# Substitutions in a minibinder against a HicB-like antitoxin

The target is the HicB-like antitoxin of toxin-antitoxin system domain-containing protein.

Target sequence: MIQKTMLKNIEVRLEIFQEGNFYVALCPDLDVSSFGETLEEAKQSVQEALEAFFEECEIMGTLSIVLEEAGFMQQNGNWLPRQPIFSELVTIG

Starting binder sequence: SLVSKSVIKANKVLAADVLMRVAEKYGDEKAYELKKVLKAAIDSKKTTFEEFVQIIKDFLINNVGISEKEAEEVLEKSLNSRPMRQLLGLPN

A model of the two together, with the target as the first chain:
């Protein structure tokens, strides 16, 4: 019998940037990032890293604490990142 | 012999952080070369965490051509990244 740890549904914010010849995918709430030659490769790469991270946190019993400290909120058994209500660029100096 | 799933997951998380740092500091060509090496090590299911760290250090020294001190500094930053500290249970 193979026993698998079942992850809860965790939604994350991903931000994609083009930097020179590659794309960077960043999950800013957890400080996990990756890159790829295409947008889809970068997204897939960071998702794989996040899946590994969440799976290990769940095995360790720390997943809820880690997500709460990163600002995630539980809603009906799903984890959602805290949504900004306003975002702007501000000039300093 | 095969390493645990936890080791494989830790290697994947470390790889993501260090590959990003290599891309930023040493260019995307070196980062893609390292990505191939690390993927092979992860897919083998036989690479311990300590061996994985050594593979990265050796690549930085031999393939990127930086000093051992600089390679150790890059690795220390990745090992102390927020996600790695959570996985390793490390205090500051």
């Amino acid at each position: 019998m193979i026993q698998k740890t079942m992850l809860k549904n965790i939604e994350v914010r991903l931000e994609i940037f083009q930097e020179g010849n590659f794309y960077v995918a960043l999950c800013p709430d957890l400080d996990v990032s990756s890159f790829g030659e295409t947008l889809e490769e970068a997204k897939q790469s960071v998702q794989e890293a996040l899946e590994a991270f969440f799976e290990e946190c769940e095995i360790m019993g720390t997943l809820s604490i880690v997500l709460e400290e990163a600002g995630f909120m539980q809603q009906n058994g799903n984890w959602l990142p805290r949504q900004p209500i306003f975002s702007e660029l501000v000039t300093i100096g | 012999s095969l390493v645990s799933k936890s080791v494989i997951k830790a290697n994947k998380v470390l790889a993501a952080d260090v590959l990003m740092r290599v891309a930023e500091k040493y260019g995307d060509e070196k980062a893609y070369e390292l990505k191939k090496v690390l993927k092979a090590a992860i897919d083998s299911k036989k690479t311990t965490f300590e061996e994985f760290v050594q593979i990265i250090k050796d690549f930085l020294i031999n393939n990127v051509g930086i000093s051992e001190k600089e390679a150790e500094e890059v690795l220390e930053k990745s090992l102390n990244s927020r996600p790695m500290r959570q996985l390793l249970g490390l205090p500051n």

Nothing here comes from binding measurements; every structure and outcome is a prediction.

## Trial 1: p.Ser6Lys

Should p.Ser6Lys be avoided? No, it boosts predicted binding over the starting design and becomes the current lead. In the binder's first helix, Ser6 hydrogen-bonds to target Glu56, whereas lysine lies against that glutamate. Binder Lys9 also gains a salt bridge to it. Extra positive charge may suit this acidic target helix.

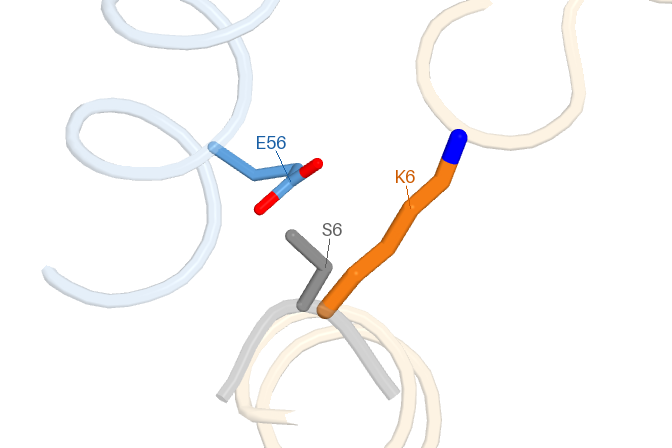
The p.Ser6Lys substitution beside target Glu56, with the old side chain gray, the new one orange and the target blue. In every panel, a dashed line is a polar contact in that particular model; a bond that most other predictions lack is treated as absent in the text.

## Trial 2: p.Ala16Asn

Is the p.Ala16Asn variant predicted to bind more strongly? No, it appears to bind far more weakly than the current lead and is dropped. Binder Ala16, in helix 1, only grazes target Ser33, Ser34 and Ala49. Asparagine hydrogen-bonds to Ser34 and the Ser33 backbone and presses against Ala49, but binder Ala23 loses contact with target Phe22 and Phe35. The new bonds may not repay the cost of burying a larger, polar group in a tight space.

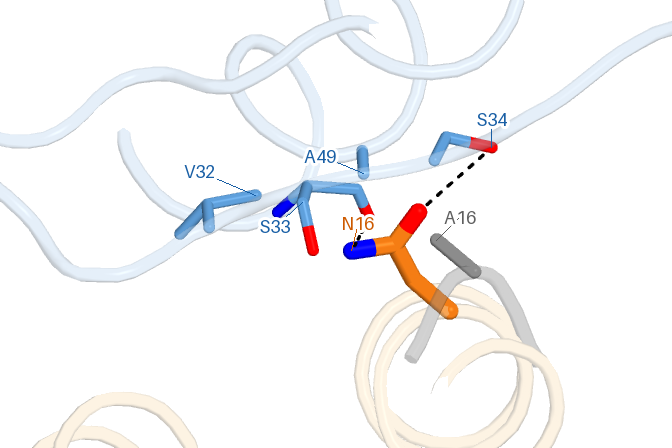
The p.Ala16Asn substitution with target Val32, Ser33, Ser34 and Ala49.

## Trial 3: p.Leu19Gly

Would p.Leu19Gly likely compromise the binder's hold on the target? Unlikely; the hold is predicted to tighten, and this variant becomes the current lead. Leu19, in binder helix 1, rests on target Phe35, which glycine hardly reaches. Binder Met20 and Lys35 now settle against that ring, while Ala23 leaves it. Removing leucine may let its neighbors fit better, though the contacts do not fully explain the gain.

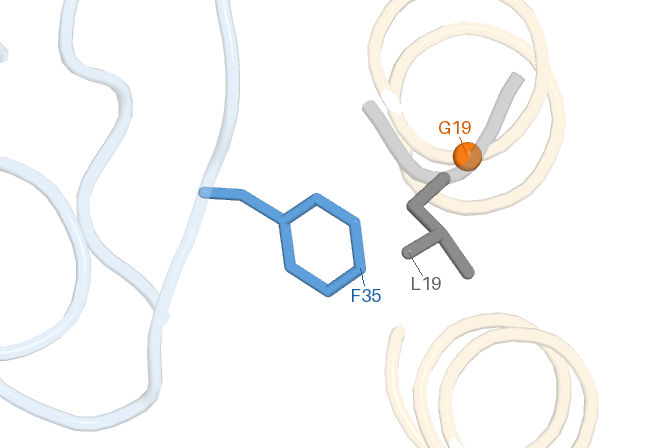
The p.Leu19Gly substitution next to target Phe35.

## Trial 4: p.Lys9Leu

Should p.Lys9Leu be avoided? Yes, predicted binding drops sharply, so the current lead stands. Lys9, in binder helix 1, touches target Ala52 and forms a salt bridge with Glu56. Leucine instead meets target Ala49, Ala52 and Phe53, and the binder shifts: its Lys12 and Val13 come away from Ala52, and Val13 also leaves Phe53. Both the lost charge and the displacement may contribute.

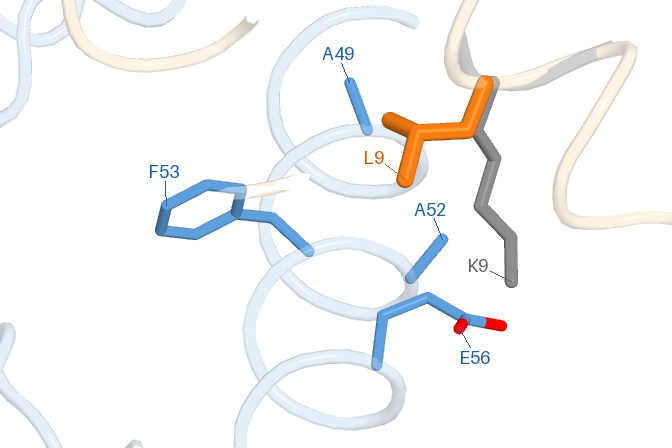
The p.Lys9Leu substitution, with the old binder overlaid on the new pose, near target Ala49, Ala52, Phe53 and Glu56.

## Trial 5: p.Lys6Phe

Is the p.Lys6Phe variant predicted to bind more strongly? No, it appears to bind more weakly, and the current lead keeps Lys6. Either side chain lies against target Glu56, but an aromatic ring offers the carboxylate neither a positive charge nor a conventional hydrogen bond, which probably makes it a poorer neighbor.

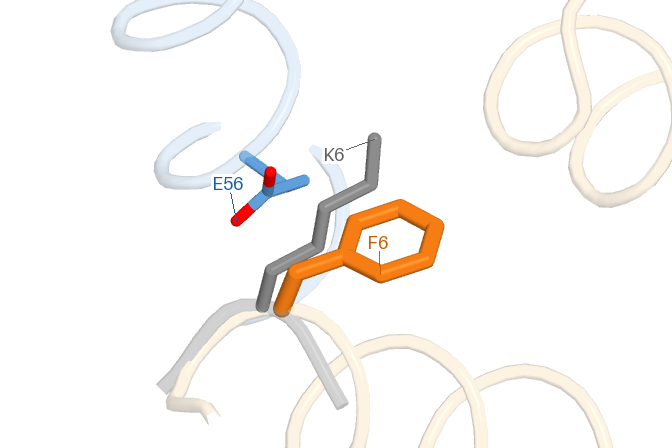
The p.Lys6Phe substitution beside target Glu56.

## Trial 6: p.Asp28Tyr

Would p.Asp28Tyr likely compromise the hold? Unlikely; the modelled hold tightens greatly, making this the current lead. Asp28, in binder helix 2, contacts only target Phe22, while tyrosine spreads across Glu19, Phe22, Val24 and Phe35 on the target's strands. Binder Glu29 gains contact with Phe22 as Ala23 loses it, and binder Tyr32 reaches target Glu41. A broad ring probably covers this largely hydrophobic patch better than a short acid can.

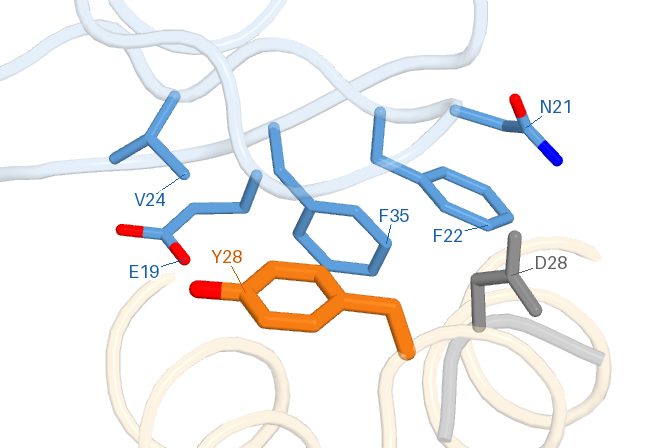
The p.Asp28Tyr substitution with target Glu19, Phe22, Val24 and Phe35.

## Trial 7: p.Lys9Arg

Should p.Lys9Arg be avoided? Not necessarily; it is predicted to be neutral, and the current lead is unchanged. Arginine preserves lysine's contact with target Ala52 and its salt bridge to Glu56, and adds a bridge to Glu55. Either long, positive side chain seems to serve, with no evident benefit from the added pairing.

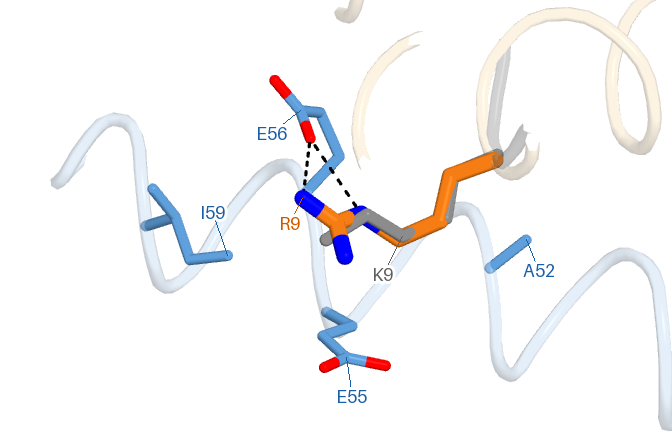
The p.Lys9Arg substitution near target Ala52, Glu55, Glu56 and Ile59.

## Trial 8: p.Lys35Thr

Is the p.Lys35Thr variant predicted to bind more strongly? No, it appears comparable and is not kept. Lys35, in binder helix 2, lies against target Phe35, hydrogen-bonds to its backbone and to Ser45, and forms a salt bridge with Glu41. Threonine merely brushes Phe35. The contacts do not explain why giving up so much costs so little.

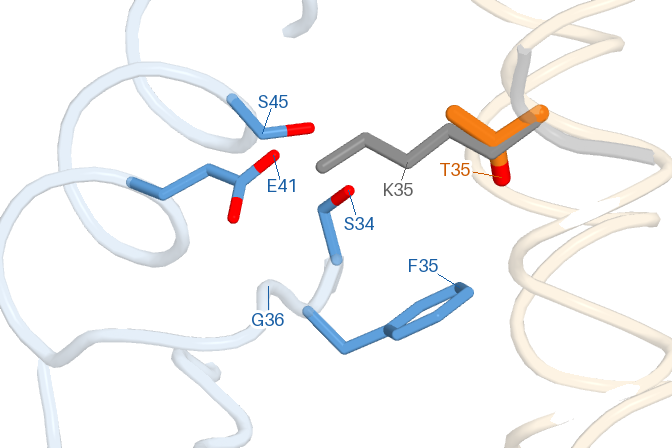
The p.Lys35Thr substitution with target Phe35, Glu41 and Ser45.

## Trial 9: p.Arg82Met

Would p.Arg82Met likely loosen the hold? Unlikely; it is expected to stay about the same, and the current lead remains. Arg82, in binder helix 5, forms a salt bridge with target Asp31. Methionine instead touches target Leu30 and Phe53, while binder Pro83 loses contact with target Val32. The salt bridge seems dispensable, and the new hydrophobic contacts bring no net gain.

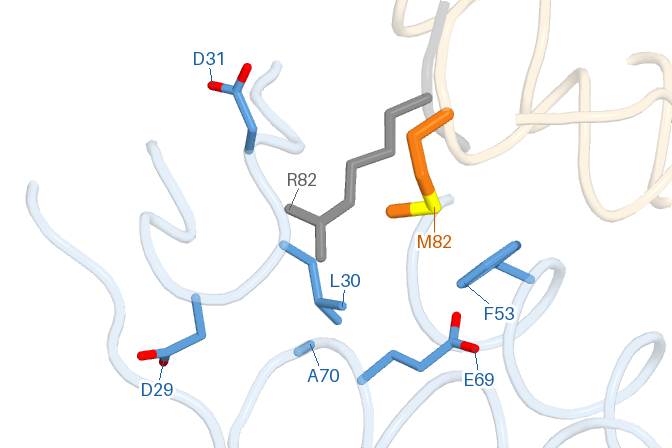
The p.Arg82Met substitution near target Leu30, Asp31 and Phe53.

## Trial 10: p.Lys6Ser

Should p.Lys6Ser, a return to the starting residue, be avoided? Not necessarily; its computed effect is neutral, and the current lead keeps lysine. A hydrogen bond replaces the salt bridge to target Glu56, while binder Lys9 loses its own bridge there and touches target Glu55. Lysine outperforms serine in trial 1, so its advantage apparently depends on the rest of the binder.

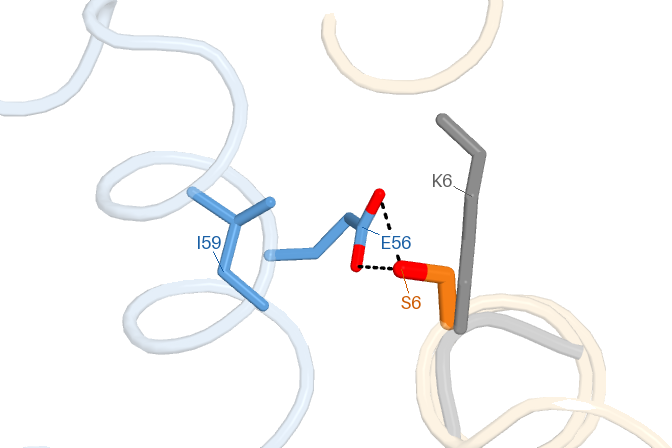
The p.Lys6Ser substitution beside target Glu56 and Ile59.

## Trial 11: p.Lys9Ile

Is the p.Lys9Ile variant predicted to bind more strongly? No, it appears to bind much more weakly and is set aside. Isoleucine touches target Ala52, Glu55 and Glu56 but cannot reproduce lysine's salt bridge to Glu56. The bridges from binder Lys35 to target Glu41 and from binder Arg82 to target Asp31 also disappear. Together with the leucine and arginine results, this suggests that position 9 needs a positive charge.

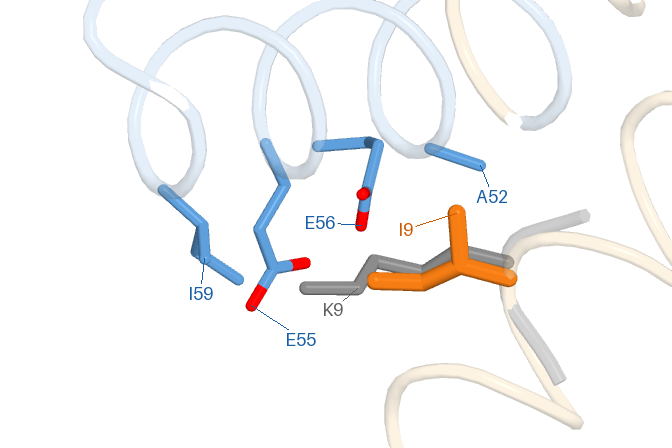
The p.Lys9Ile substitution with target Ala52, Glu55, Glu56 and Ile59.

## Trial 12: p.Glu29Phe

Would p.Glu29Phe likely compromise the hold? Unlikely; the predicted hold is much the same, so the current lead stands. At this position in binder helix 2, glutamate and phenylalanine both lean on target Phe22. Unlike binder Tyr28, the new ring picks up no further partners, which may be why it adds nothing.

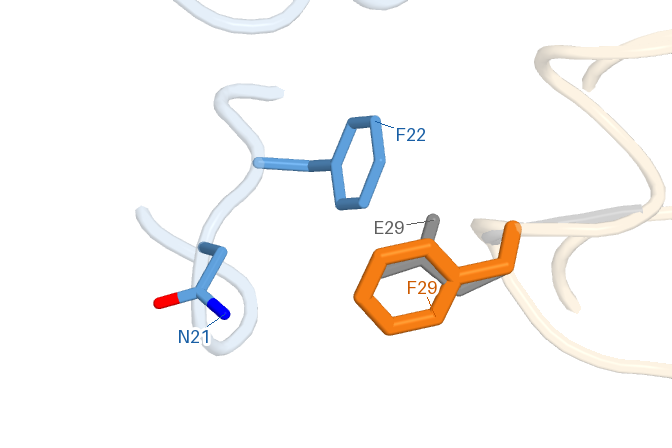
The p.Glu29Phe substitution next to target Asn21 and Phe22.

## Trial 13: p.Lys6Asn

Should p.Lys6Asn be avoided? Not necessarily; it is modelled as neutral and is not carried forward. Asparagine stays against target Glu56 without lysine's salt bridge, and binder Lys9 switches its bridge from Glu56 to target Glu55. With serine also tolerated and phenylalanine penalized, polarity may matter more than charge at position 6.

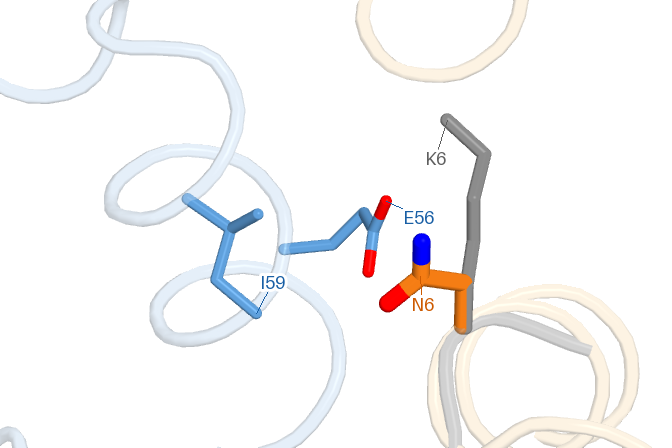
The p.Lys6Asn substitution beside target Glu56 and Ile59.

## Trial 14: p.Arg82Asn

Is the p.Arg82Asn variant predicted to bind more strongly? No, it appears comparable, and the current lead retains arginine. Asparagine gives up the salt bridge to target Asp31 and finds no lasting contact in its place. As with methionine, the inference is that this bridge contributes little.

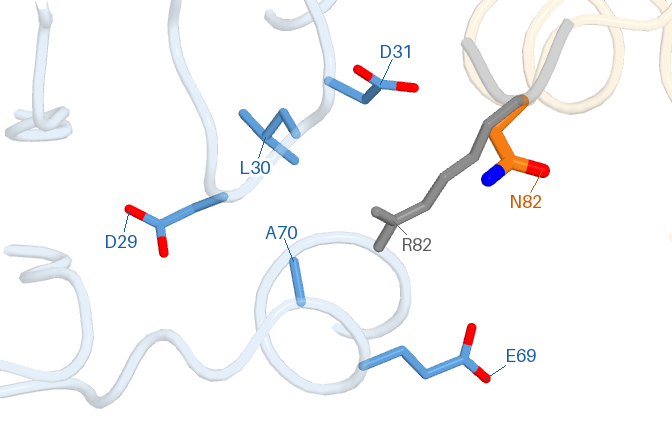
The p.Arg82Asn substitution near target Asp29, Leu30 and Asp31.

## Trial 15: p.Leu87Ile

Would p.Leu87Ile likely weaken the hold? Unlikely; the computed hold stays about level, and the current lead keeps leucine. From binder helix 5, both side chains rest against target Phe53 and Glu56. The site seems to accept either branching pattern in a hydrophobic residue of this size.

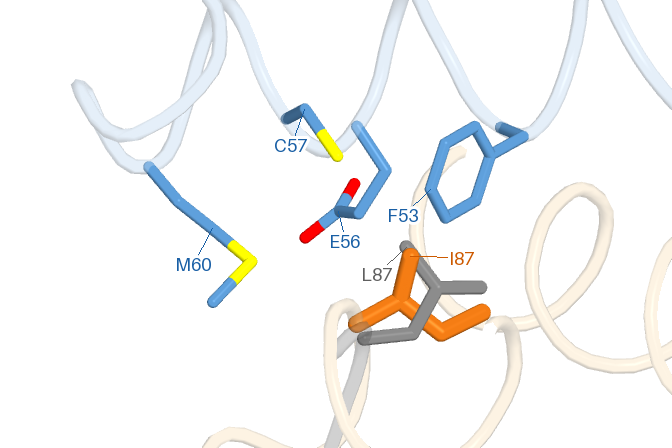
The p.Leu87Ile substitution with target Phe53, Glu56, Cys57 and Met60.

## Trial 16: p.Val13Met

Should p.Val13Met be avoided? Not necessarily; predicted binding is similar, and the current lead stays as it is. Val13, in binder helix 1, contacts target Ala52 and Phe53. Methionine keeps Phe53 and trades Ala52 for Val32, while binder Arg82 loses its bridge to target Asp31. One hydrophobic contact plausibly stands in for another.

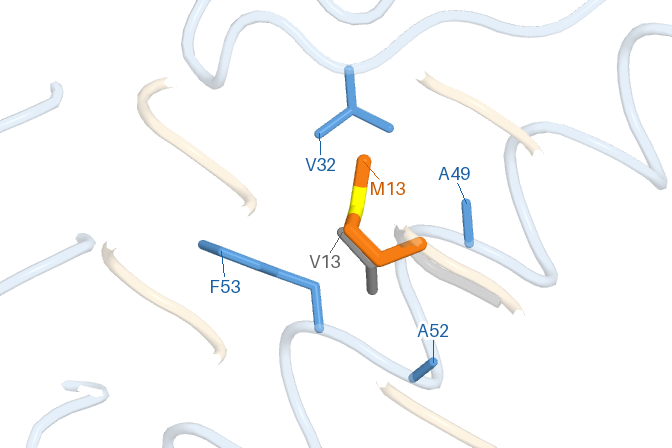
The p.Val13Met substitution among target Val32, Ala49, Ala52 and Phe53.

## What does this target want from a binder?

The best design is p.Ser6Lys/p.Leu19Gly/p.Asp28Tyr, which is predicted to bind far better than the starting binder.

Final sequence: SLVSKKVIKANKVLAADVGMRVAEKYGYEKAYELKKVLKAAIDSKKTTFEEFVQIIKDFLINNVGISEKEAEEVLEKSLNSRPMRQLLGLPN

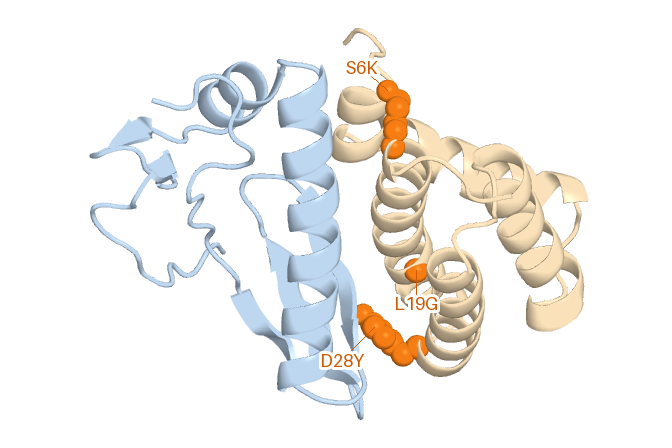
The final complex, with the target pale blue, the binder pale orange and side chains that differ from the start as orange spheres.

The predictions most clearly favor tyrosine at binder position 28, covering target Phe22, Val24 and Phe35, and lysine or arginine at position 9, facing target Glu55 and Glu56. They also favor a polar residue at binder position 6 and small residues further along that helix: alanine over asparagine at 16, and glycine over leucine at 19.

Binder positions 13 and 87 meet target Phe53 and accept the hydrophobic alternatives tried, while 29, 35 and 82 tolerate quite different chemistry. Binder Met20 and Tyr32 also contact target Phe35, and binder Pro83 and Gln86 contact Phe53, but their importance is untested.

The predictions argue against hydrophobic replacements for binder Lys9, phenylalanine at position 6 and asparagine at position 16. They also show that an added hydrogen bond or salt bridge does not by itself make a better design.